A tryptophan, one of two set a helical turn apart, offers its broad ring to any binder that approaches this site on a phage tail protein. Around it lie further helices and a loop rich in acidic residues. The binder is a nanobody of 112 residues.

Target sequence: MAKKKPDLRALALAPNAGFRSKTVTVPEWGDVTVTLREPSAEAWGHWQAMTLPKEGEEDTTLSIAEKTHRNIRGDVVLFIDVLRDENGDPVFTEDDIDTVADIYGPVHSRLLHQALELMASQADAEKK

Starting nanobody: EVQLVESGGGLVQAGGSLRLSCVASGISIGLNAMAWYRQPPGNERDWVATIYAGFINYADSVKGRFTVSRDNAKNTLYLQMNSLEPEDTATYYCWDNRNYIWGQGTLVTVSS

Modelled complex:
Amino acid sequence: MAKKKPDLRALALAPNAGFRSKTVTVPEWGDVTVTLREPSAEAWGHWQAMTLPKEGEEDTTLSIAEKTHRNIRGDVVLFIDVLRDENGDPVFTEDDIDTVADIYGPVHSRLLHQALELMASQADAEKK
Amino acid sequence: EVQLVESGGGLVQAGGSLRLSCVASGISIGLNAMAWYRQPPGNERDWVATIYAGFINYADSVKGRFTVSRDNAKNTLYLQMNSLEPEDTATYYCWDNRNYIWGQGTLVTVSS
Repeated sequence: MAKKKPDLRALALAPNAGFRSKTVTVPEWGDVTVTLREPSAEAWGHWQAMTLPKEGEEDTTLSIAEKTHRNIRGDVVLFIDVLRDENGDPVFTEDDIDTVADIYGPVHSRLLHQALELMASQADAEKK
Repeated sequence: EVQLVESGGGLVQAGGSLRLSCVASGISIGLNAMAWYRQPPGNERDWVATIYAGFINYADSVKGRFTVSRDNAKNTLYLQMNSLEPEDTATYYCWDNRNYIWGQGTLVTVSS
């Protein structure tokens, strides 16, 4: 379908215009195609507040299970921010954090790391 | 099994520079979330900087003076500290968020 010239203002103001993304196929999910986007500043802030030791905190009081849950929940915060459908819309919301954390596994972690690699590519370009 | 070892601390005059290293063994630091913290004498451990993949964030007190980086080939995290001030005097610790471990720390003393 032939379209008129893109409205540059509308393209630049689109919610995801400031983010790099890539399309991946997920064999484990029946070959579904998803879009992975780099994480937002808001998601990173939430991740840091949730996962890193607070000032003065020693982690000797947390069990291995508690540390693991804390780490998984942080990754989920990033995962739900980066996982997009074909239209670039979120698949999950923050209300889904606990649900996603309960089933978070190697496939989810792989997808998150693929999204994080978009940031590494940008960092390499900036060093040049 | 998993260990972080900091080095590069020492005595330096105000305005000087130091580069701290954190060498990891038993893990690949790869894209792991890692951080630098510091504990001034007689005070609590304070966050300094975070790195996770391409995300880098700094405490306001060190922005523009400190730079975090890593070299995956050497499995090493770095903290380049420039324009050091006496207030930067502290034991500096490396933190690996994936494995929830601290290094032993390296002392930085900045004299006026």

Every structure and binding effect described here, however believable, comes from computation and not from measurement. Numbering runs sequentially along each chain and follows no antibody scheme.

At the start, the nanobody's CDR2 loop lies against the target's Trp44 and Trp47, CDR3 reaches the target's Lys67 and Asn71, and the framework meets the target loop around Pro53. Each round modifies the incumbent, the best design so far, and is compared with it. Replaced residues always belong to the binder, and the residues they touch belong to the target.

## Round 1

Tyr52Phe and Phe55Leu alter CDR2. Tyr52 rests against Trp44, Trp47, Leu78 and Leu116 and hydrogen-bonds to Asp75, while Phe55 lies on both tryptophans. The model finds binding about as likely as before, and the incumbent stays. In a shifted pose, Phe52 keeps the nonpolar contacts without the hydrogen bond, and Leu55 trades Trp47 for Met119. Either both replacements matter little or their effects cancel.

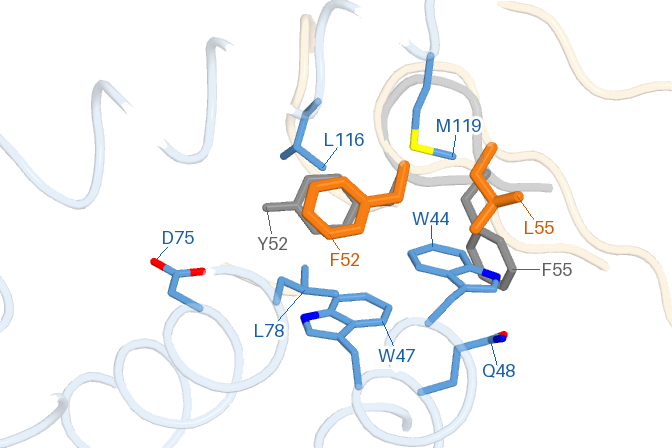
Tyr52Phe and Phe55Leu near the target's Trp44, Trp47 and Asp75, with old side chains gray, new ones orange and target residues blue. These views use one predicted model apiece and draw its polar contacts as dashes; some don't hold up in repeat predictions, and the text doesn't count them.

## Round 2

This round combines Ala33Phe, Thr50Arg, Phe55Asn and Tyr100Pro. Ala33 in CDR1 touches Trp47, as do Thr50 and Phe55, and Thr50 also meets Leu52. Tyr100 in CDR3 lies on Lys67 and Asn71, bonding to the lysine's backbone. The variant is expected to be a far weaker binder, and no reliable pose emerges. Bulk and charge beside the target's Trp47 may be responsible, as may the loss of two aromatic rings.

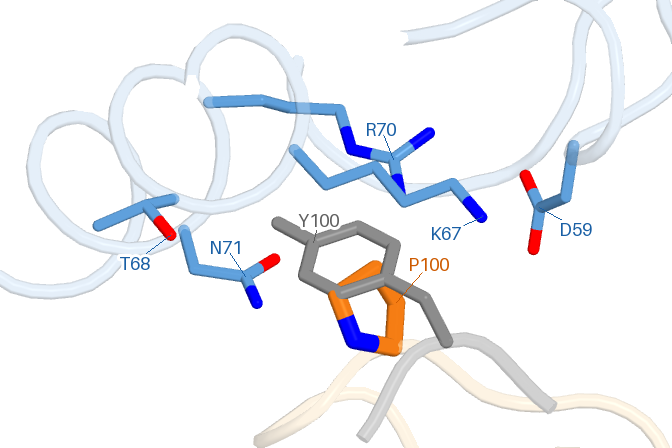
Tyr100Pro, with the target's Lys67, Arg70 and Asn71.

## Round 3

Arg98Lys and Asn99Asp change CDR3, where Arg98 grazes Asn71 and Asn99 has no lasting contact. Together they are predicted to strengthen binding, and the variant becomes the incumbent. The pose shifts, with Lys98 and Asp99 forming backbone hydrogen bonds to Asn71 and Lys67 respectively, and the binder's Tyr100 reaching Thr60. Since the new bonds involve backbone, the gain may come from a better-seated loop.

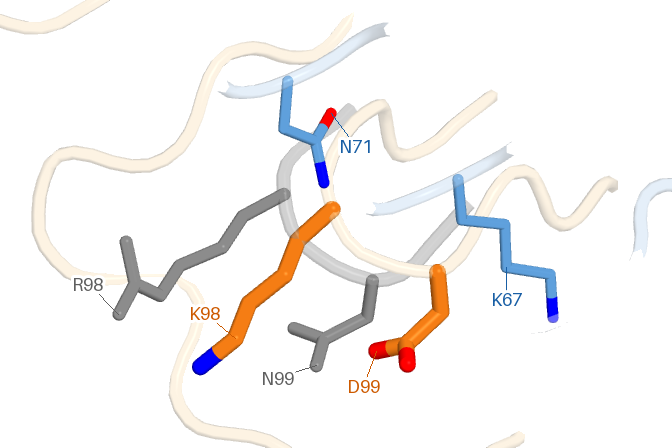
Arg98Lys and Asn99Asp beside the target's Lys67 and Asn71.

## Round 4

The replacements are Leu31Tyr, Ala33Gly, Tyr52Leu and Tyr100Gln. Leu31 brushes Asp124, Ala33 touches Trp47, and Tyr52 sits among the tryptophans and leucines, bonded to Asp75. Tyr100 now spans Pro53, Thr60, Leu62, Lys67 and Arg70. By the score, the result is inferior. The pose moves and Tyr31 finds His113, Glu117 and Ala120, but Gly33 scarcely reaches Trp47 and Leu52 loses Leu116 and Asp75. Gln100 bonds to Arg70 yet leaves the target loop. The smaller side chains probably give up more than Tyr31 adds.

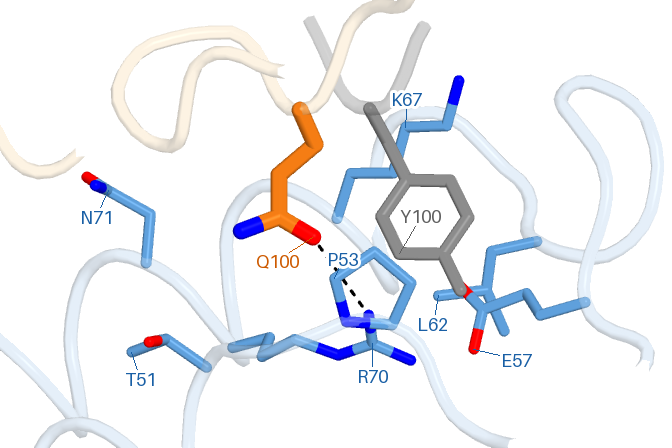
Tyr100Gln among the target's Pro53, Leu62, Lys67 and Arg70.

## Round 5

Leu31Lys, Tyr52Trp, Ala53Gln and Asp99Thr arrive together. Leu31 is at the margin, Tyr52 occupies its pocket by Asp75, Ala53 touches Leu116, and Asp99 has its backbone bond to Lys67. This design is much less likely to bind, by the model, which cannot place it with confidence. Larger residues at 52 and 53 might overcrowd the pocket, though neither is tested alone.

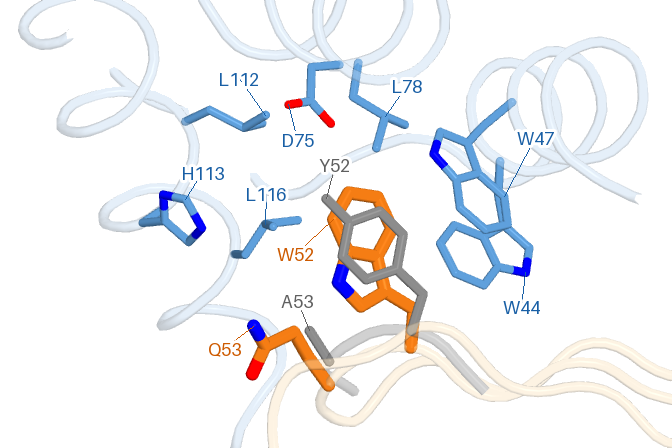
Tyr52Trp and Ala53Gln near the target's Trp44, Trp47 and Leu116.

## Round 6

Thr50Lys, Tyr52Val and Phe55Trp replace three residues that touch Trp47, and Tyr100Thr replaces the ring between Pro53 and Arg70. The prediction is greatly weakened binding, with no dependable pose. Plausibly, valine and threonine cannot fill the space of the tyrosines, while lysine brings charge to a nonpolar surface.

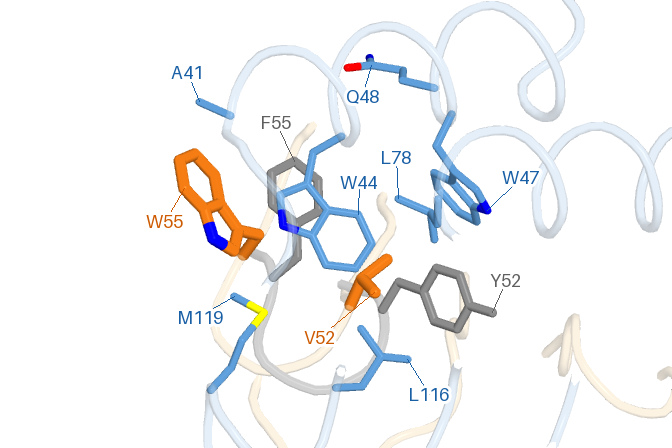
Tyr52Val and Phe55Trp, with the target's Trp44, Trp47 and Leu78.

## Round 7

Leu31Ile and Asp99Asn exchange a glancing contact with Asp124 and a backbone bond to Lys67 for whatever their close chemical relatives can offer. The score is essentially level, so the incumbent stays. Neither new residue holds a steady contact, although the binder's framework gains a backbone bond to Gly56. Asp99 appears dispensable here, which hints that Lys98 matters more in round 3.

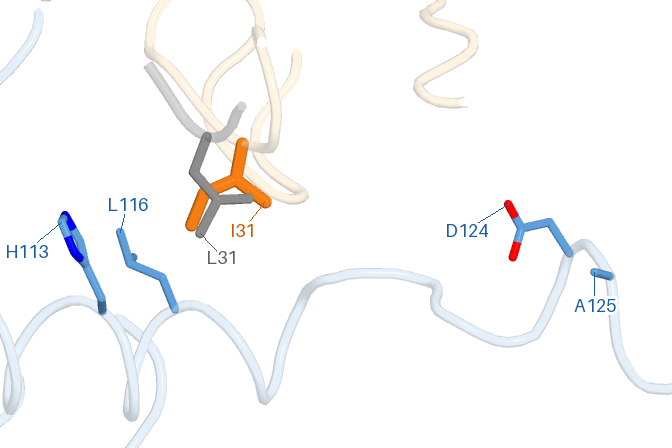
Leu31Ile near the target's His113 and Asp124.

## Round 8

Gly30Asn changes a CDR1 position with no stable contact, and Thr50Asn changes one that rests on Trp47. A weaker binder is expected. Asn30 remains uninvolved, while Asn50 leaves Trp47 to touch Leu52 and hydrogen-bond to Gln48. The new polar bond may be poor compensation for contact with the tryptophan ring.

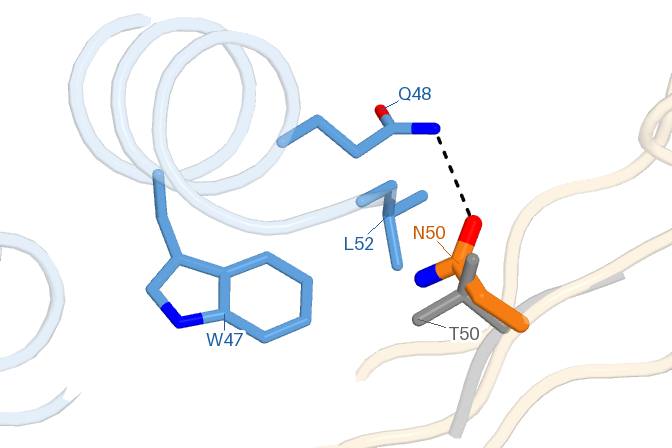
Thr50Asn beside the target's Trp47, Gln48 and Leu52.

## Round 9

Gly30Lys, Ala53Val, Phe55Leu and Ile56Lys come as a set. Gly30 and Ile56 have no regular partners, Ala53 touches Leu116, and Phe55 lies on Trp44, Trp47 and Gln48. The variant is superior by the score and takes over as incumbent. Leu55 nestles among Pro39, Trp44, Leu78, Leu116 and Met119, and Val53 adds Glu117. Lys30 stays free and Lys56 only skims Trp44. A branched leucine seems to enter a hollow that the flat ring misses, but the credit is shared, and Phe55Leu brings no net gain in round 1.

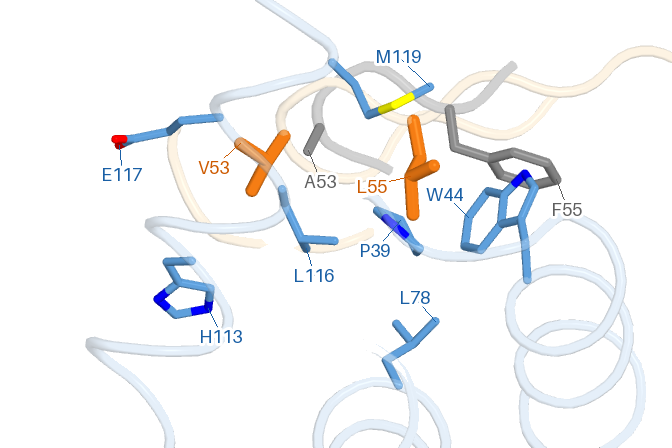
Phe55Leu and Ala53Val among the target's Pro39, Trp44, Leu116 and Met119.

## Round 10

Leu31His and Leu55Arg replace one leucine that now touches His113 and another lodged in the hollow between Pro39 and Met119. Binding becomes less likely, by the model. His31 keeps His113, but Arg55 retains only Trp44, and the binder's Tyr37 loses its bond to the backbone of Pro53. A charged side chain probably suits this oily hollow poorly.

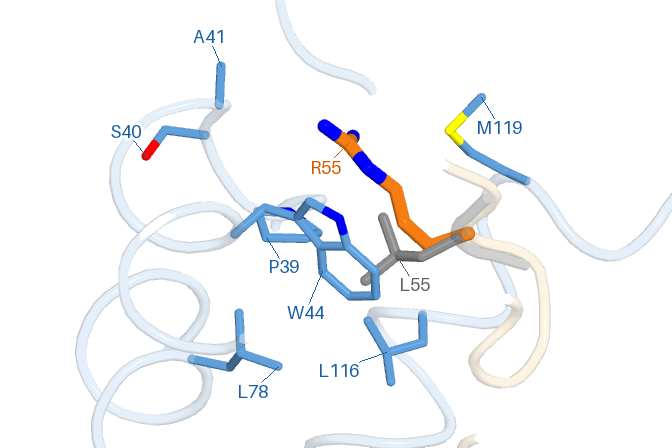
Leu55Arg, with the target's Pro39, Trp44 and Met119.

## Round 11

Tyr52Lys and Lys98Glu act on separate loops. Tyr52 touches its pocket, now including His113, and bonds to Asp75, while Lys98 has a backbone bond to Asn71. The pair is predicted to weaken binding. Lys52 forms a salt bridge with Asp75 and keeps most neighbors, losing His113, and Glu98 only grazes Asn71. The salt bridge may not repay the cost of burying a charge and removing a ring, though Glu98 could also contribute.

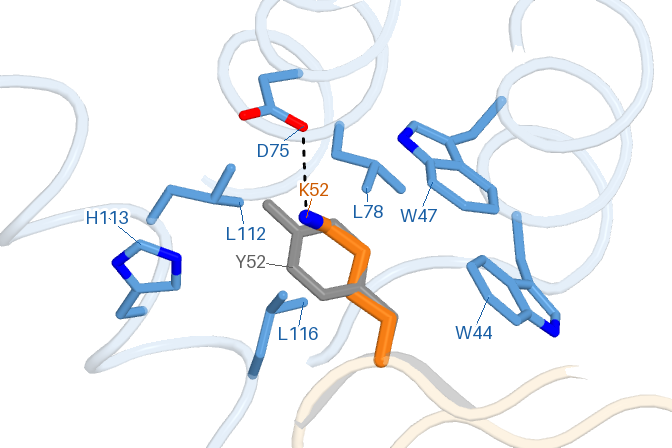
Tyr52Lys near the target's Trp44, Trp47 and Asp75.

## Round 12

Thr50Val and Asn57Asp both preserve side-chain shape. Thr50 now touches both tryptophans, and Asn57 touches Trp44 and hydrogen-bonds to Gln48. This variant is expected to be a stronger binder and becomes the incumbent. Val50 adds Leu52 to the tryptophans, while Asp57 keeps the Gln48 bond and leaves Trp44. Exchanging a hydroxyl for a methyl plausibly suits the nonpolar surroundings of position 50, although the aspartate may help too.

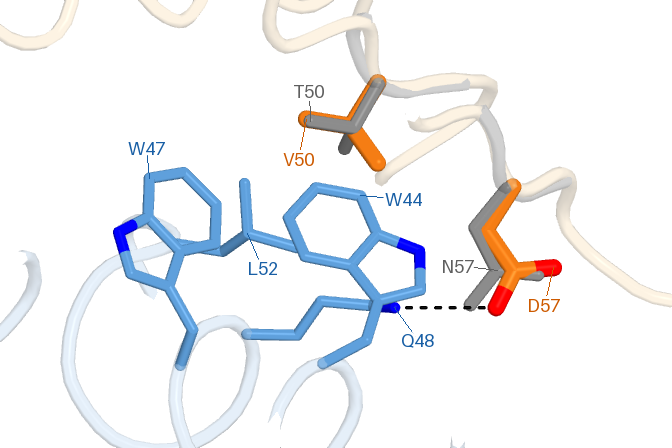
Thr50Val and Asn57Asp beside the target's Trp44, Trp47, Gln48 and Leu52.

## Round 13

Val53Ala, Leu55Phe and Asp57Asn restore starting residues, alongside Lys98Gln. The outgoing residues touch, in order, Leu116 and Glu117, the hollow, Gln48 and Asn71. The score marks the variant as inferior. Ala53 loses Glu117, Phe55 reaches only the tryptophans, and Gln98 lacks the backbone bond, while Asn57 still bonds to Gln48. Looser packing against the target's Leu116 helix is a likely cause.

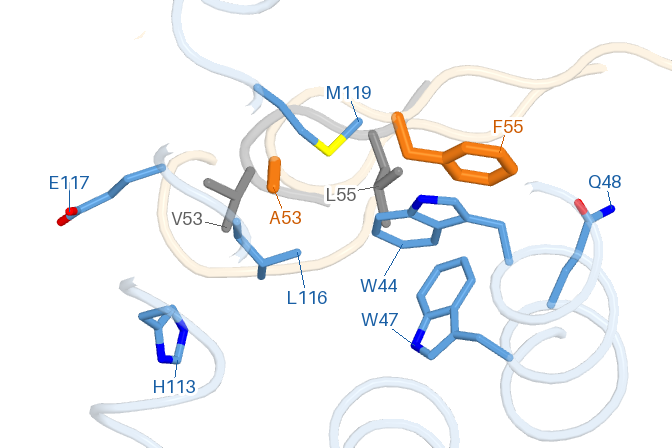
Leu55Phe and Val53Ala near the target's Trp44, Leu116 and Glu117.

## Round 14

Lys30Gly, Val50Thr, Leu55Phe and Lys98Arg all return to the starting sequence. Lys30 has no partner, Val50 touches the tryptophans and Leu52, Leu55 fills the hollow, and Lys98 bonds to Asn71. Weaker binding is predicted. Thr50 keeps only Trp47, Phe55 keeps only Trp44 and Met119, and Arg98 loses the bond. These losses probably add up.

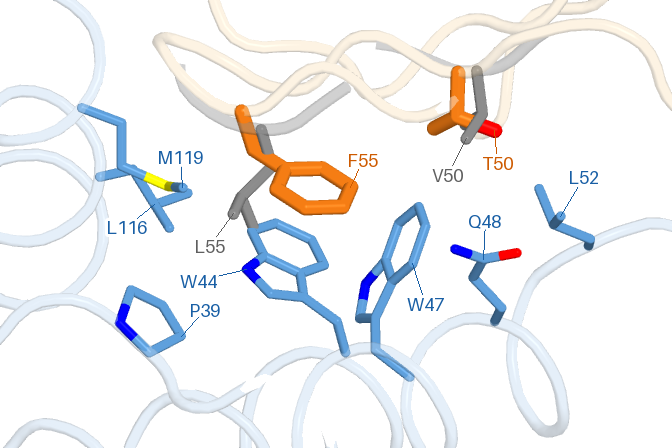
Leu55Phe and Val50Thr, with the target's Trp44, Trp47 and Met119.

## Round 15

Here Tyr52Arg joins Leu55Phe, Asp99Asn and Tyr100Phe. Tyr52 now bonds to both Asp75 and His113, Leu55 occupies the hollow, Asp99 bonds to Lys67, and Tyr100 reaches the Pro53 loop. The model rates this design less likely to bind. In a shifted pose, Arg52 makes a salt bridge with Asp75 but loses Leu78, His113 and Leu116. Phe55 withdraws to the tryptophans, Asn99 disengages, and Phe100 moves to Ile64, Lys67, Thr68 and Asn71. Again, charge pairing seems not to offset lost packing.

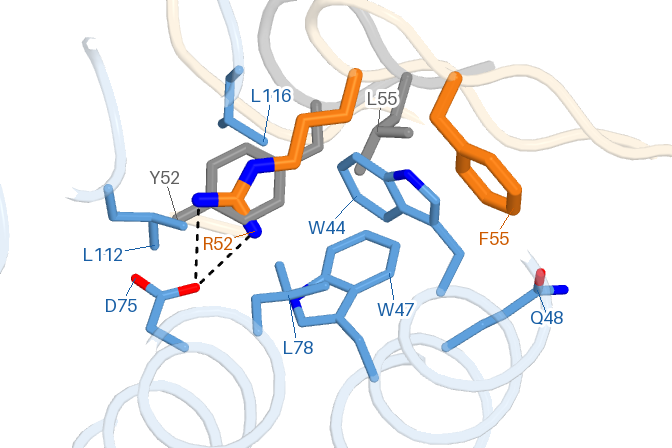
Tyr52Arg and Leu55Phe near the target's Trp44, Trp47 and Asp75.

## Round 16

Val50Met and Gly54Met lengthen two CDR2 residues. Val50 lies on the tryptophans and Leu52, and Gly54 lightly meets Leu116, Met119 and Ala120. The expectation is a weaker binder. Met50 keeps the same partners and Met54 settles on Glu117, Met119 and Ala120, but the binder's Leu55 loses Pro39 and Leu116, and its Lys56 loses a backbone bond to Trp44. Added bulk may push the loop out of place.

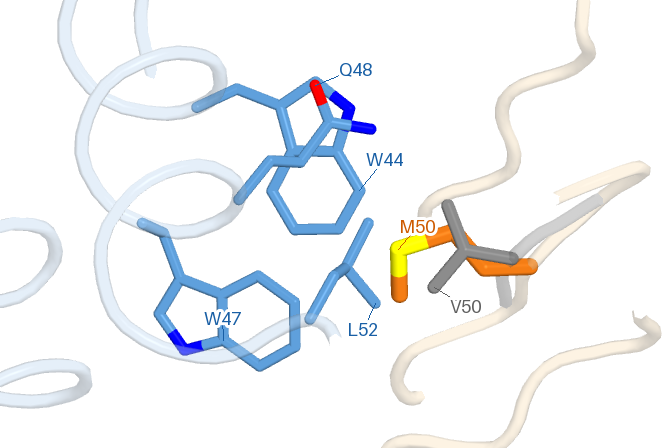
Val50Met beside the target's Trp44, Trp47 and Leu52.

## Round 17

Tyr52Ile and Leu55Trp replace the residues in the Asp75 pocket and the neighboring hollow. The design is far inferior by the score. Each new side chain touches only Trp44, and the binder's Val53 slides from Leu116 and Glu117 to Met119 and Ala120. Isoleucine is probably too short for one site and tryptophan too large for the other.

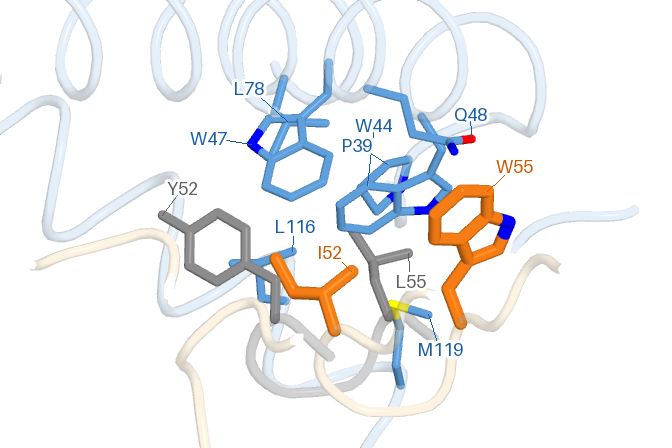
Tyr52Ile and Leu55Trp among the target's Trp44, Trp47, Leu78 and Leu116.

## Round 18

The set is Gly54Leu, Leu55Val, Lys56Val and Tyr100Glu. Gly54 skims the Leu116 helix, Leu55 fills the hollow, Lys56 has its backbone bond to Trp44, and Tyr100 stretches from Pro53 to Arg70. These replacements are predicted to weaken binding. Leu54 meets Glu117 and Ala120, but Val55 misses Pro39 and Leu78, and Val56 detaches. Glu100 forms a salt bridge with Arg70 while leaving the loop, and the binder's residues 97 to 99 lose hydrogen bonds. Both loops appear less well seated.

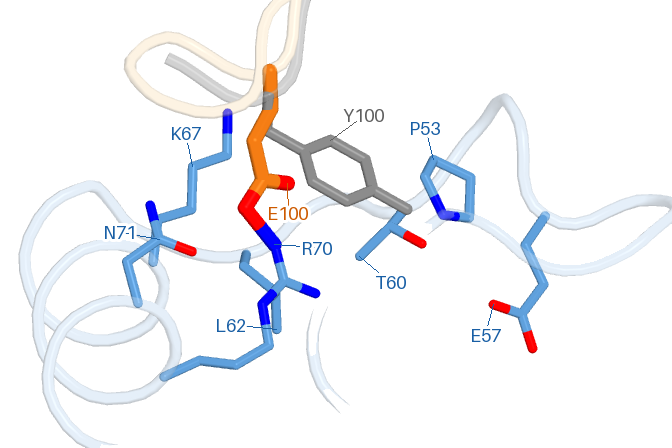
Tyr100Glu, with the target's Pro53, Lys67 and Arg70.

## Round 19

Leu55Pro and Asp57Pro replace the leucine in the hollow and the aspartate bonded to Gln48. By the model, binding is far less likely, and no trustworthy pose is found. Proline restricts the backbone and lacks an amide hydrogen, so two of them may distort CDR2 as well as removing its contacts.

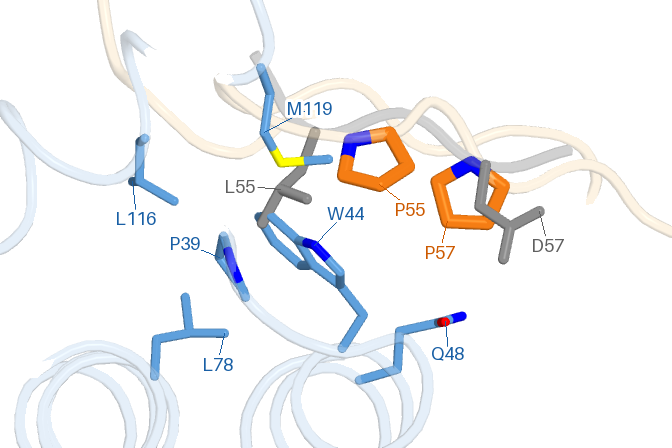
Leu55Pro and Asp57Pro near the target's Trp44, Gln48 and Leu116.

## The resulting design

The best design is the incumbent from round 12, which also carries the replacements from rounds 3 and 9. It is expected to be a much stronger binder than the starting nanobody, and its interface is modelled with confidence.

Final nanobody: EVQLVESGGGLVQAGGSLRLSCVASGISIKLNAMAWYRQPPGNERDWVAVIYVGLKDYADSVKGRFTVSRDNAKNTLYLQMNSLEPEDTATYYCWDNKDYIWGQGTLVTVSS

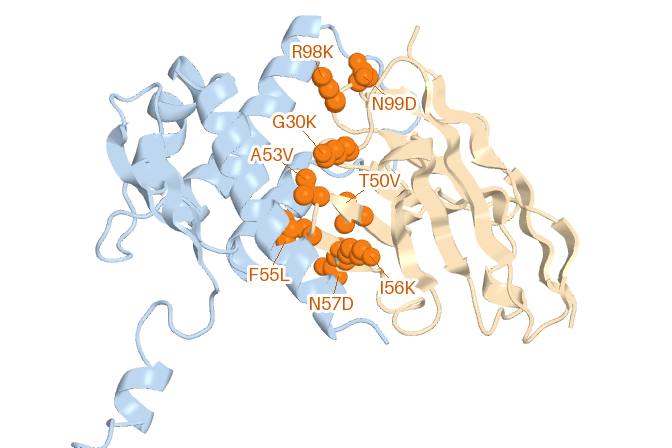
The whole final complex, with the target pale blue, the binder pale orange and side chains that differ from the start shown as orange spheres.

## What this target wants

The predictions favor a CDR2 that fits closely around the target's Trp44 and Trp47. Binder position 52 does best with a ring of tyrosine's size, which can also bond to the target's Asp75 and His113, though phenylalanine is tolerated in one pairing. The preferred design has leucine at 55 for the nonpolar hollow, compact valines at 50 and 53, glycine at 54, and aspartate at 57 facing the target's Gln48. In CDR3 the predictions favor Lys98, with its backbone bond, and Tyr100, which bridges the target's loop and helix. The binder's framework residues Tyr37 and Trp102 also cover the target's Pro53, but are never varied.

Designs fare worse when they put positive charge or extra bulk at binder positions 50, 52 or 55, shrink either of the tyrosines at 52 and 100, or bring prolines into the contact loops. No variant that trades tyrosine packing for a salt bridge comes out ahead. Because replacements always come in groups, these preferences for individual positions remain inferences.